# Shaping a minibinder against PhnB

The target is the PhnB protein from Polyangia, or possibly one domain of it. Its site combines a helical face with a neighbouring loop and strand.

Target sequence: MRFMMMMMSTEPSESDLPPDPKLGAAIGKFTVEMMKAGVVLMTGGLGPSSMATRIHLEGGVTSAVDGPFPESKELASGFAIIQVKSKEEALEYGRRFMAVHKEALGPSYQGVLEIRPLVGPEDLHR

The starting minibinder, 81 residues long: SGWRLIVAVNNDQPKESRELMEQVADLIRAFLYYVNTSGEKKKALDELRDALKTAKEYLSELGFELVVDEEKKEVRITNKQ

Backbone model:
């Protein structure tokens, strides 16, 4: 089973402030351990919305809108595509990932990791 | 005068293995940034060595070799011979 894991942006992660290097290192170490366990298909960090562009299509016309998007509360800051045996296994990796944040940033850290199944071409055929 | 990663690979390995290697390379770069900016250099360097051990084992499974030169502060990824 394949899942997308998305770390959701907060106001601090959408700022121009540099990311915490200790957290970045801890995430990197955990991610390599996941890769060695054979569960990671792809992973990456995403820049803040100030680096993003949205393409809108309205009335057959496209337009580009550059960030930042401070009103958007569901912006991703990083992702992993994982392959696991079950949803329960995906949730366990998610809990361990969030524990890395608690250890690196302290017990007052608040964040949201969203875990969603990937839908393949065969799932679109019905 | 800081730590850096050098990726010196060719197309000998499958595309999927090269893509996974590039993801590991990005994770190593993040770790080297932590080492380069840490006020606790000895501790950060010990953590790097530990993380690089796991990375080296995984990269080897993909057909790549990871070599560390502490005098030059270099981490290199190359194809296995």
């Amino acid at each position: 089973m394949r899942f997308m894991m998305m770390m959701m942006s907060t106001e601090p992660s959408e700022s121009d402030l540099p990311p915490d290097p200790k957290l970045g290192a801890a995430i990197g170490k955990f991610t390599v351990e996941m890769m060695k366990a054979g569960v990671v298909l792809m992973t990456g960090g995403l820049g803040p919305s100030s680096m993003a562009t949205r393409i809108h299509l309205e009335g057959g016309v496209t337009s580009a809108v550059d960030g930042p998007f401070p009103e958007s509360k569901e912006l991703a800051s990083g992702f992993a595509i994982i392959q696991v045996k079950s949803k329960e296994e995906a949730l366990e990796y998610g809990r361990r990932f969030m524990a890395v944040h608690k250890e690196a940033l302290g017990p007052s850290y608040q964040g949201v990791l969203e875990i969603r199944p990937l839908v393949g071409p065969e799932d679109l055929h019905r | 005068s800081g730590w850096r990663l050098i990726v010196a690979v060719n197309n000998d390995q499958p595309k999927e293995s090269r893509e996974l290697m590039e993801q590991v390379a990005d994770l190593i770069r993040a770790f080297l940034y932590y080492v380069n900016t840490s006020g606790e250099k000895k501790k950060a360097l010990d953590e790097l060595r530990d993380a690089l051990k796991t990375a080296k084992e995984y990269l080897s499974e993909l057909g790549f070799e990871l070599v560390v030169d502490e005098e030059k502060k270099e981490v290199r990824i190359t194809n296995k011979q």

Every structure and change in binding described here is computed, not measured. Mutations are always in the binder, and the residues they contact are the target's. Each variant is built on and compared with the current lead, initially the starting design.

## Along the target helix

What do leucine 20 to proline and tyrosine 58 to methionine do? Leu20, in binder helix 1, grazes target Met35 and Leu41; Tyr58, in helix 2, rests against Met35 and Lys36.

Result: Computed binding goes down. No reliable pose emerges, perhaps because methionine cannot replace the ring's broad surface.

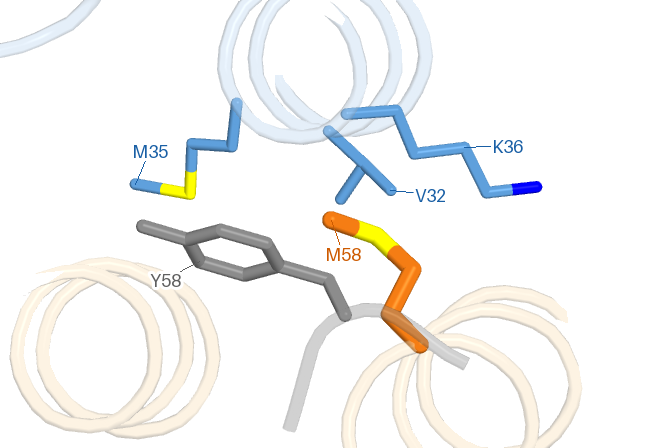
Tyrosine 58 to methionine beside target Val32, Met35 and Lys36, with the old side chain gray, the new orange and target residues blue. Throughout, dashed lines are the polar contacts of just the one model drawn; the description keeps to bonds found in a majority of the models.

What about alanine 51 to isoleucine with glutamate 57 to alanine, both in helix 2? Ala51 touches target Lys29, and Glu57 forms a salt bridge with Lys36.

Result: Predicted binding is weaker. The binder's placement becomes uncertain; awkward branching or the missing charge could be responsible.

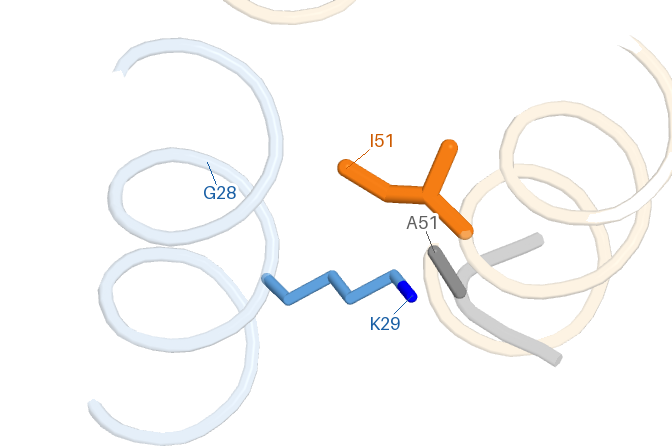
Alanine 51 to isoleucine beside target Gly28 and Lys29.

How do alanine 30 to histidine and threonine 54 to serine fare? Ala30, in helix 1, brushes target Gly24; Thr54, in helix 2, meets Val32, Glu33 and Lys36.

Result: The pair is predicted to impair binding. No dependable pose remains. Histidine may crowd the helix, while serine gives up a methyl group.

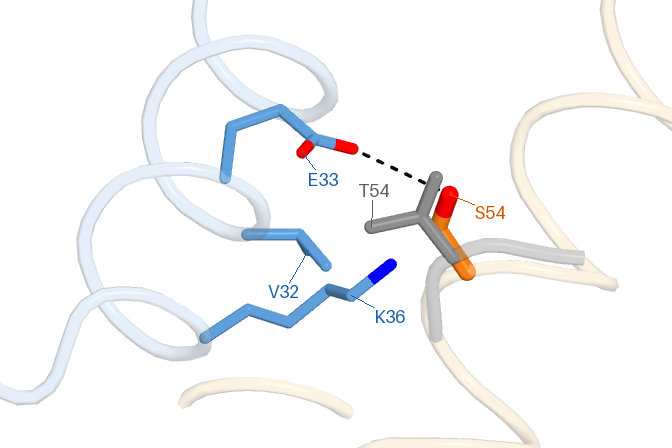
Threonine 54 to serine beside target Val32, Glu33 and Lys36.

What if leucine 20 to proline accompanies alanine 51 to phenylalanine? Leu20 skims target Met35 and Leu41, and Ala51 touches Lys29.

Result: Computed binding goes up, making this the current lead. The binder shifts and Phe51 spans target Ala25, Gly28, Lys29 and Val32, plausibly filling the space over glycine, which has no side chain. Pro20 makes no lasting contact, and binder Gln23 loses its hydrogen bond to the target Thr43 backbone.

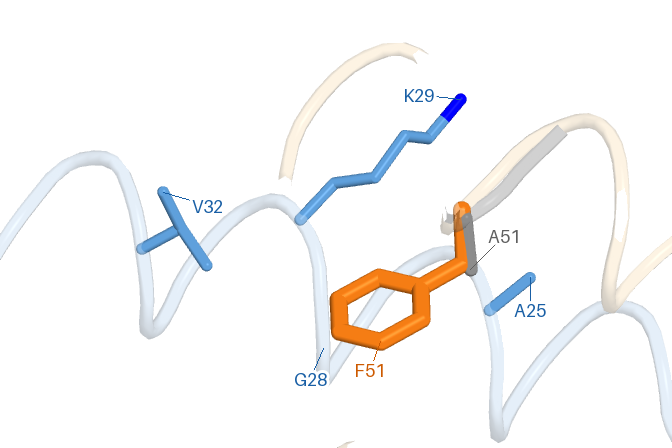
Alanine 51 to phenylalanine beside target Ala25, Gly28, Lys29 and Val32, with the old binder overlaid on the new pose.

## Aromatic contacts and the charged rim

What follows from glutamate 47 to tyrosine and tyrosine 58 to tryptophan? Glu47, in helix 2, lies against target Pro21, Lys22 and Ala25. Tyr58 covers Val32, Met35 and Lys36, hydrogen bonding to the Met35 backbone.

Result: The modelled interaction gets weaker. The pose is unresolved; tryptophan's greater bulk and lack of a hydroxyl may matter.

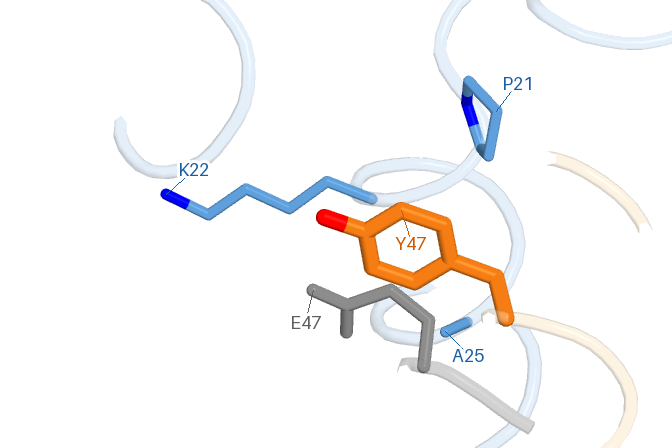
Glutamate 47 to tyrosine beside target Pro21, Lys22 and Ala25.

What happens with aspartate 50 to glycine and glutamate 61 to proline? These helix 2 residues form salt bridges with target Lys29 and Lys36, respectively.

Result: Predicted binding is about the same, so the current lead stays. Both bridges vanish and the binder shifts, with its Val24 meeting target Met35. The bridges may contribute little, or repacking may compensate.

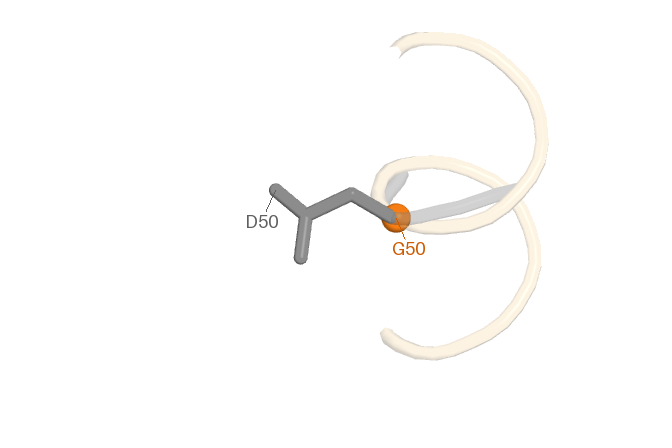
Aspartate 50 to glycine, with the old binder overlaid on the new pose.

How about tyrosine 34 to tryptophan with tyrosine 58 to aspartate? Tyr34, in helix 1, touches target Pro21; Tyr58 covers Val32, Met35 and Lys36.

Result: Computed binding goes down sharply. No trustworthy pose appears, and a short, charged aspartate probably covers this largely nonpolar patch poorly.

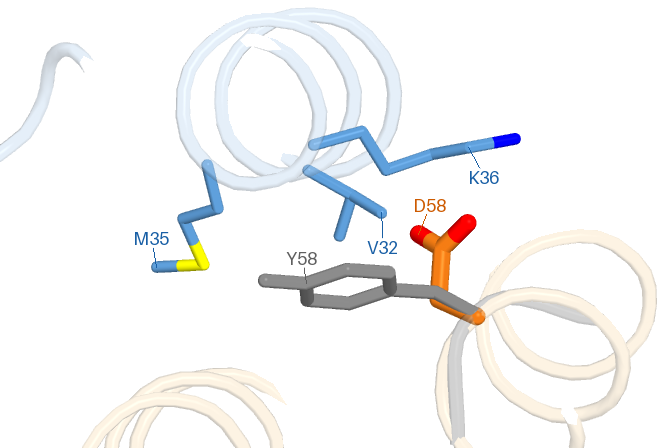
Tyrosine 58 to aspartate, overlaid on the earlier pose, beside target Val32, Met35 and Lys36.

And glutamate 47 to isoleucine with tyrosine 58 to tryptophan? Glu47 meets target Pro21, Lys22 and Ala25, while Tyr58 hydrogen bonds to Met35.

Result: Predicted binding is much weaker. Placement is again uncertain. The repeated loss with tryptophan suggests a poor fit, though that mutation is never tested alone.

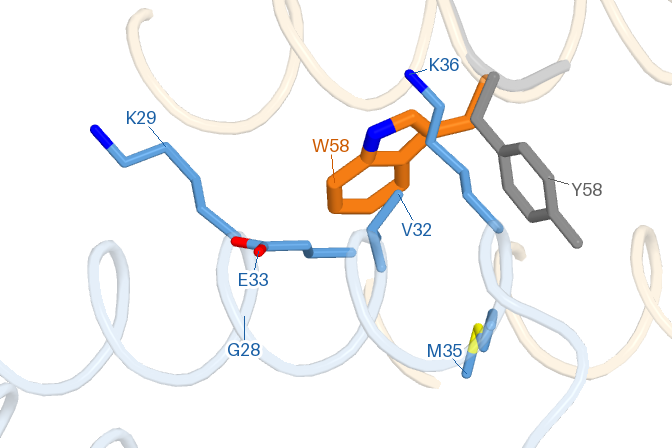
Tyrosine 58 to tryptophan, overlaid on the earlier pose, near target Val32, Met35 and Lys36.

What do valine 24 to proline and lysine 43 to tyrosine change? Val24, in helix 1, grazes target Met35; Lys43, in helix 2, touches Pro21 and pairs with the charge of target Asp20.

Result: They are expected to reduce affinity. The pose becomes unclear; proline may distort the helix, and tyrosine cannot keep the salt bridge.

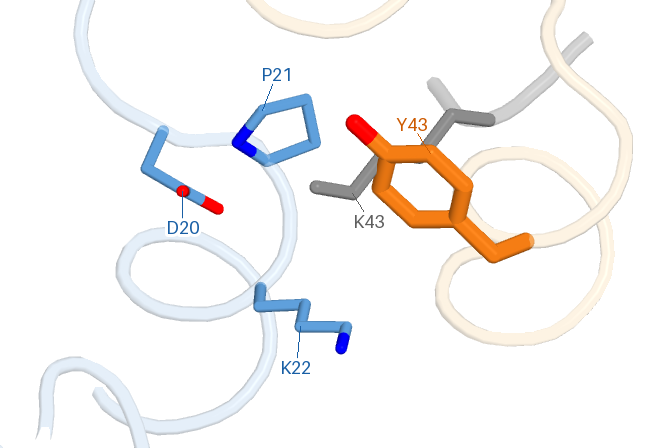
Lysine 43 to tyrosine beside target Asp20, Pro21 and Lys22.

What comes of phenylalanine 31 to tyrosine and phenylalanine 51 to tyrosine? Phe31, in helix 1, sits on target Gly24 and Ala25; Phe51 spans Ala25, Gly28, Lys29 and Val32.

Result: The modelled interaction gets far weaker. No credible pose remains. One or both added hydroxyls may be buried without a hydrogen bond partner.

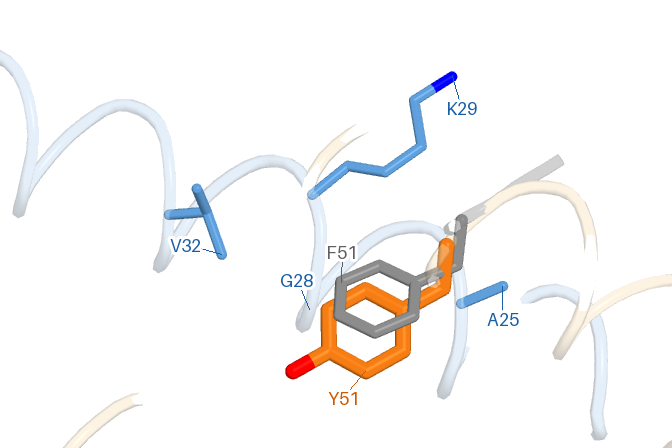
Phenylalanine 51 to tyrosine beside target Ala25, Gly28, Lys29 and Val32.

How do threonine 37 to isoleucine and glutamate 47 to arginine fare? Thr37, in helix 1, has no consistent contact; Glu47 meets target Pro21, Lys22 and Ala25.

Result: The pair is predicted to impair binding severely. The arrangement is unresolved, but arginine could be repelled by target Lys22.

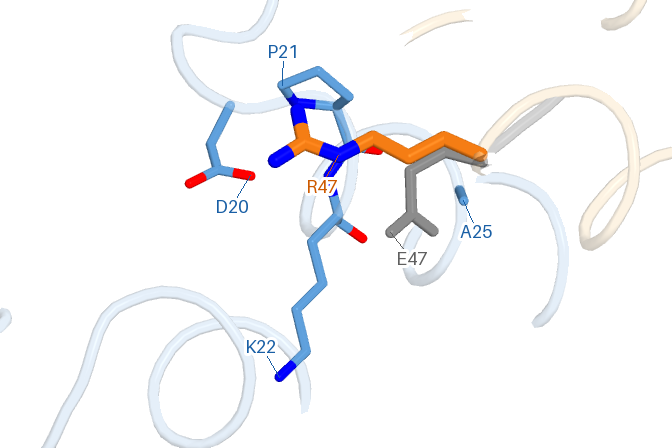
Glutamate 47 to arginine, overlaid on the earlier pose, beside target Asp20, Pro21, Lys22 and Ala25.

What about glutamine 23 to methionine with aspartate 50 to glycine? Gln23, in helix 1, touches target Met35, and Asp50 bridges to Lys29.

Result: Computed binding hardly moves, and neither mutation is kept. Met23 retains the Met35 contact while Gly50 only brushes Lys29, again suggesting a dispensable salt bridge.

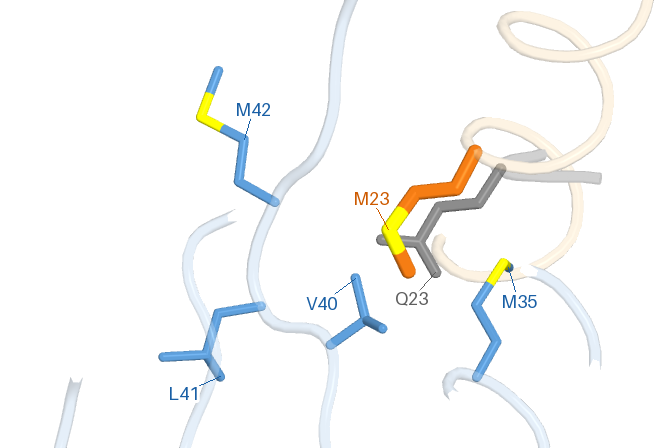
Glutamine 23 to methionine beside target Met35, Val40, Leu41 and Met42.

What follows from glutamate 47 to phenylalanine and glutamate 61 to lysine? Glu47 contacts target Pro21, Lys22 and Ala25; Glu61 bridges to Lys36.

Result: Predicted binding is essentially unchanged, and the current lead stands. Phe47 keeps the same neighbours, while Lys61 puts a like charge near Lys36, perhaps screened by water.

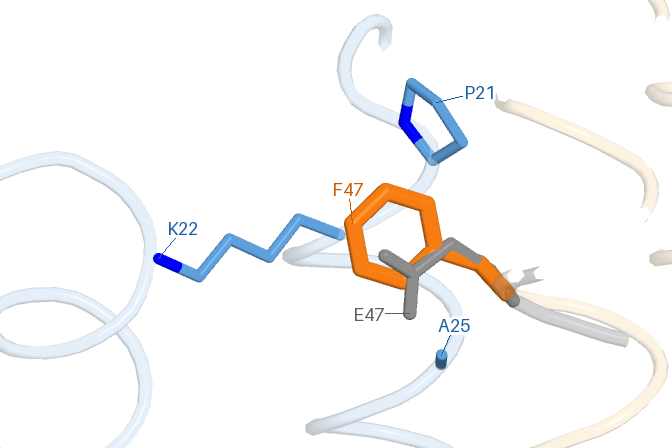
Glutamate 47 to phenylalanine beside target Pro21, Lys22 and Ala25.

## Around target Val32, Met35 and the strand

What happens with leucine 27 to asparagine and glutamate 47 to isoleucine? Leu27, in helix 1, leans on target Thr31 and Met35, and Glu47 on Pro21, Lys22 and Ala25.

Result: Computed binding goes down. With no reliable pose, contacts cannot explain why.

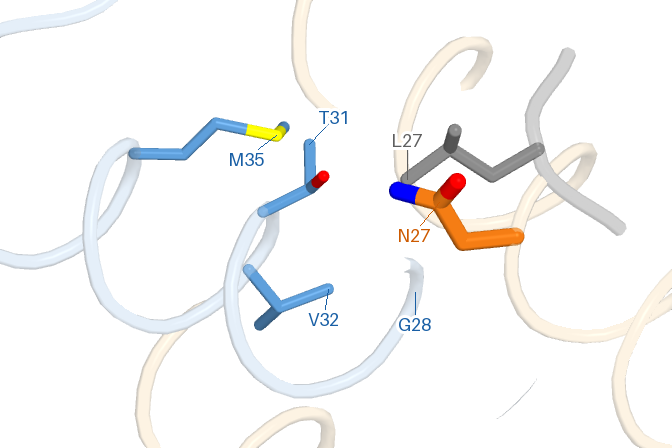
Leucine 27 to asparagine beside target Gly28, Thr31, Val32 and Met35.

And leucine 27 to aspartate with threonine 54 to leucine? Leu27 touches target Thr31 and Met35; Thr54 now meets Lys29 and Val32.

Result: Predicted binding is much stronger, and this becomes the current lead. In a shifted pose, Asp27 meets target Gly28 and Val32, and Leu54 meets Val32 and Glu33. Binder Tyr33 gains target Pro21 and Tyr34 gains Lys22 and Ala25, while Glu47 leaves Pro21 and Lys22. Leucine's larger nonpolar surface may help, but neither mutation is isolated.

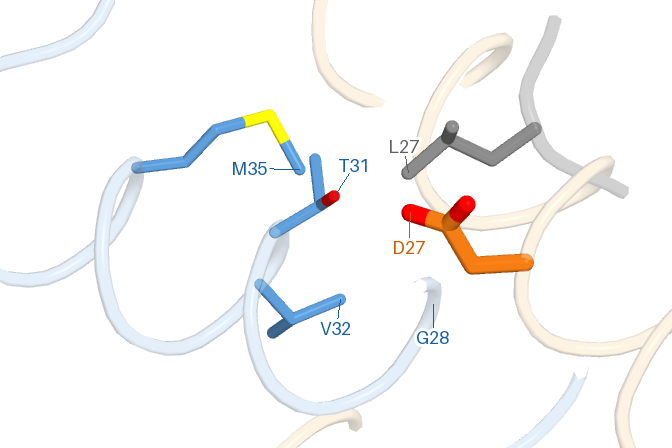
Leucine 27 to aspartate beside target Gly28, Thr31, Val32 and Met35.

How about glutamine 23 to leucine and glutamate 61 to arginine? Gln23 touches target Met35 and Thr43; Glu61 bridges to Lys36.

Result: The modelled interaction gets weaker. Leu23 keeps both neighbours, and Arg61 hydrogen bonds to the Lys36 backbone but faces its positive charge. Binder Tyr58 also loses target Val32, which may matter, since lysine was tolerated at 61.

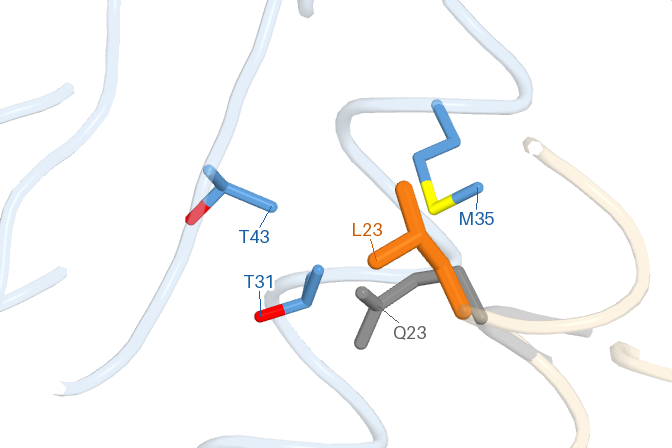
Glutamine 23 to leucine beside target Thr31, Met35 and Thr43.

What do phenylalanine 31 to methionine and leucine 54 to valine do? Phe31 rests on target Ala25, and Leu54 on Val32 and Glu33.

Result: They are expected to reduce affinity greatly. No dependable pose emerges; both replacements are nonpolar, so shape and reach probably count too.

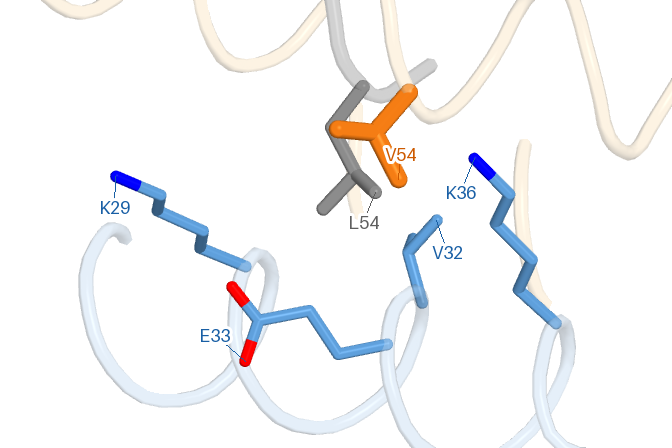
Leucine 54 to valine beside target Lys29, Val32, Glu33 and Lys36.

What comes of tyrosine 58 to tryptophan with glutamate 61 to glutamine? Tyr58 covers target Val32, Met35 and Lys36; Glu61 bridges to Lys36.

Result: Computed binding goes down steeply. Trp58 keeps the same neighbours and binder Glu57 takes over the salt bridge, so the contacts leave this loss unexplained.

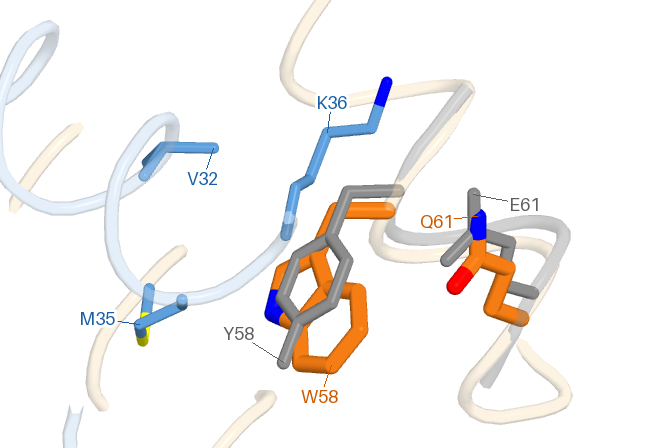
Tyrosine 58 to tryptophan and glutamate 61 to glutamine beside target Val32, Met35 and Lys36.

What about proline 20 to phenylalanine with aspartate 27 to alanine? Pro20 has no lasting contact; Asp27 touches target Gly28 and Val32.

Result: The pair is predicted to improve binding and is kept. Phe20 reaches target Met35, Val40 and Leu41, Ala27 sits on Gly28, and binder Gln23 regains its hydrogen bond to the Thr43 backbone. Added nonpolar packing and removal of a partly buried charge may both contribute.

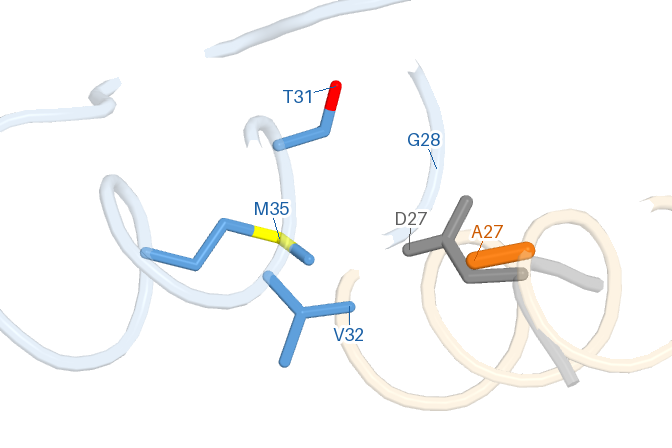
Aspartate 27 to alanine beside target Gly28, Thr31, Val32 and Met35.

## The whole interface

That variant is the best overall, carrying Phe20, Ala27, Phe51 and Leu54. Its interface is confidently modelled, and predicted binding is far stronger than at the start.

Its sequence: SGWRLIVAVNNDQPKESREFMEQVADAIRAFLYYVNTSGEKKKALDELRDFLKLAKEYLSELGFELVVDEEKKEVRITNKQ

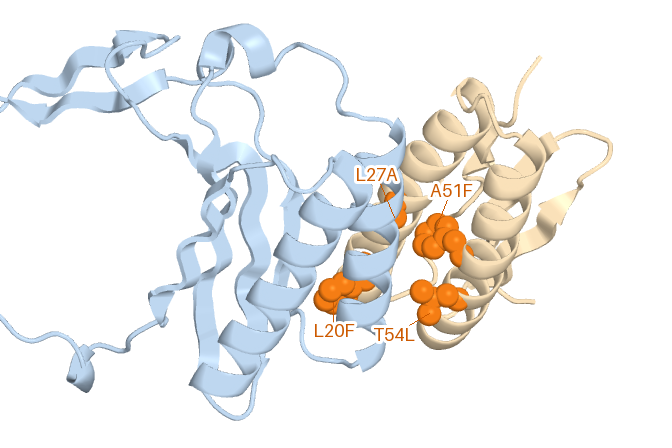
The whole complex, with the target pale blue, the binder pale orange and side chains that differ from the start as orange spheres.

The predictions favor nonpolar side chains shaped to the target's surface, although paired mutations blur individual credit. On binder helix 2, that means Phe51 against target Lys29 and Val32, Leu54 against Val32, Glu33 and Lys36, and Tyr58 across Val32, Met35 and Lys36. On helix 1, it means Phe20 by target Val40 and Leu41, Gln23 hydrogen bonding to the strand, small Ala27 opposite Gly28, and aromatic Phe31, Tyr33 and Tyr34 over the stretch from Pro21 to Ala25.

Salt bridges from binder positions 50 and 61 look less important. The predictions argue against replacing Tyr58, shortening the side chain at 54, or adding hydroxyls to Phe31 and Phe51 together.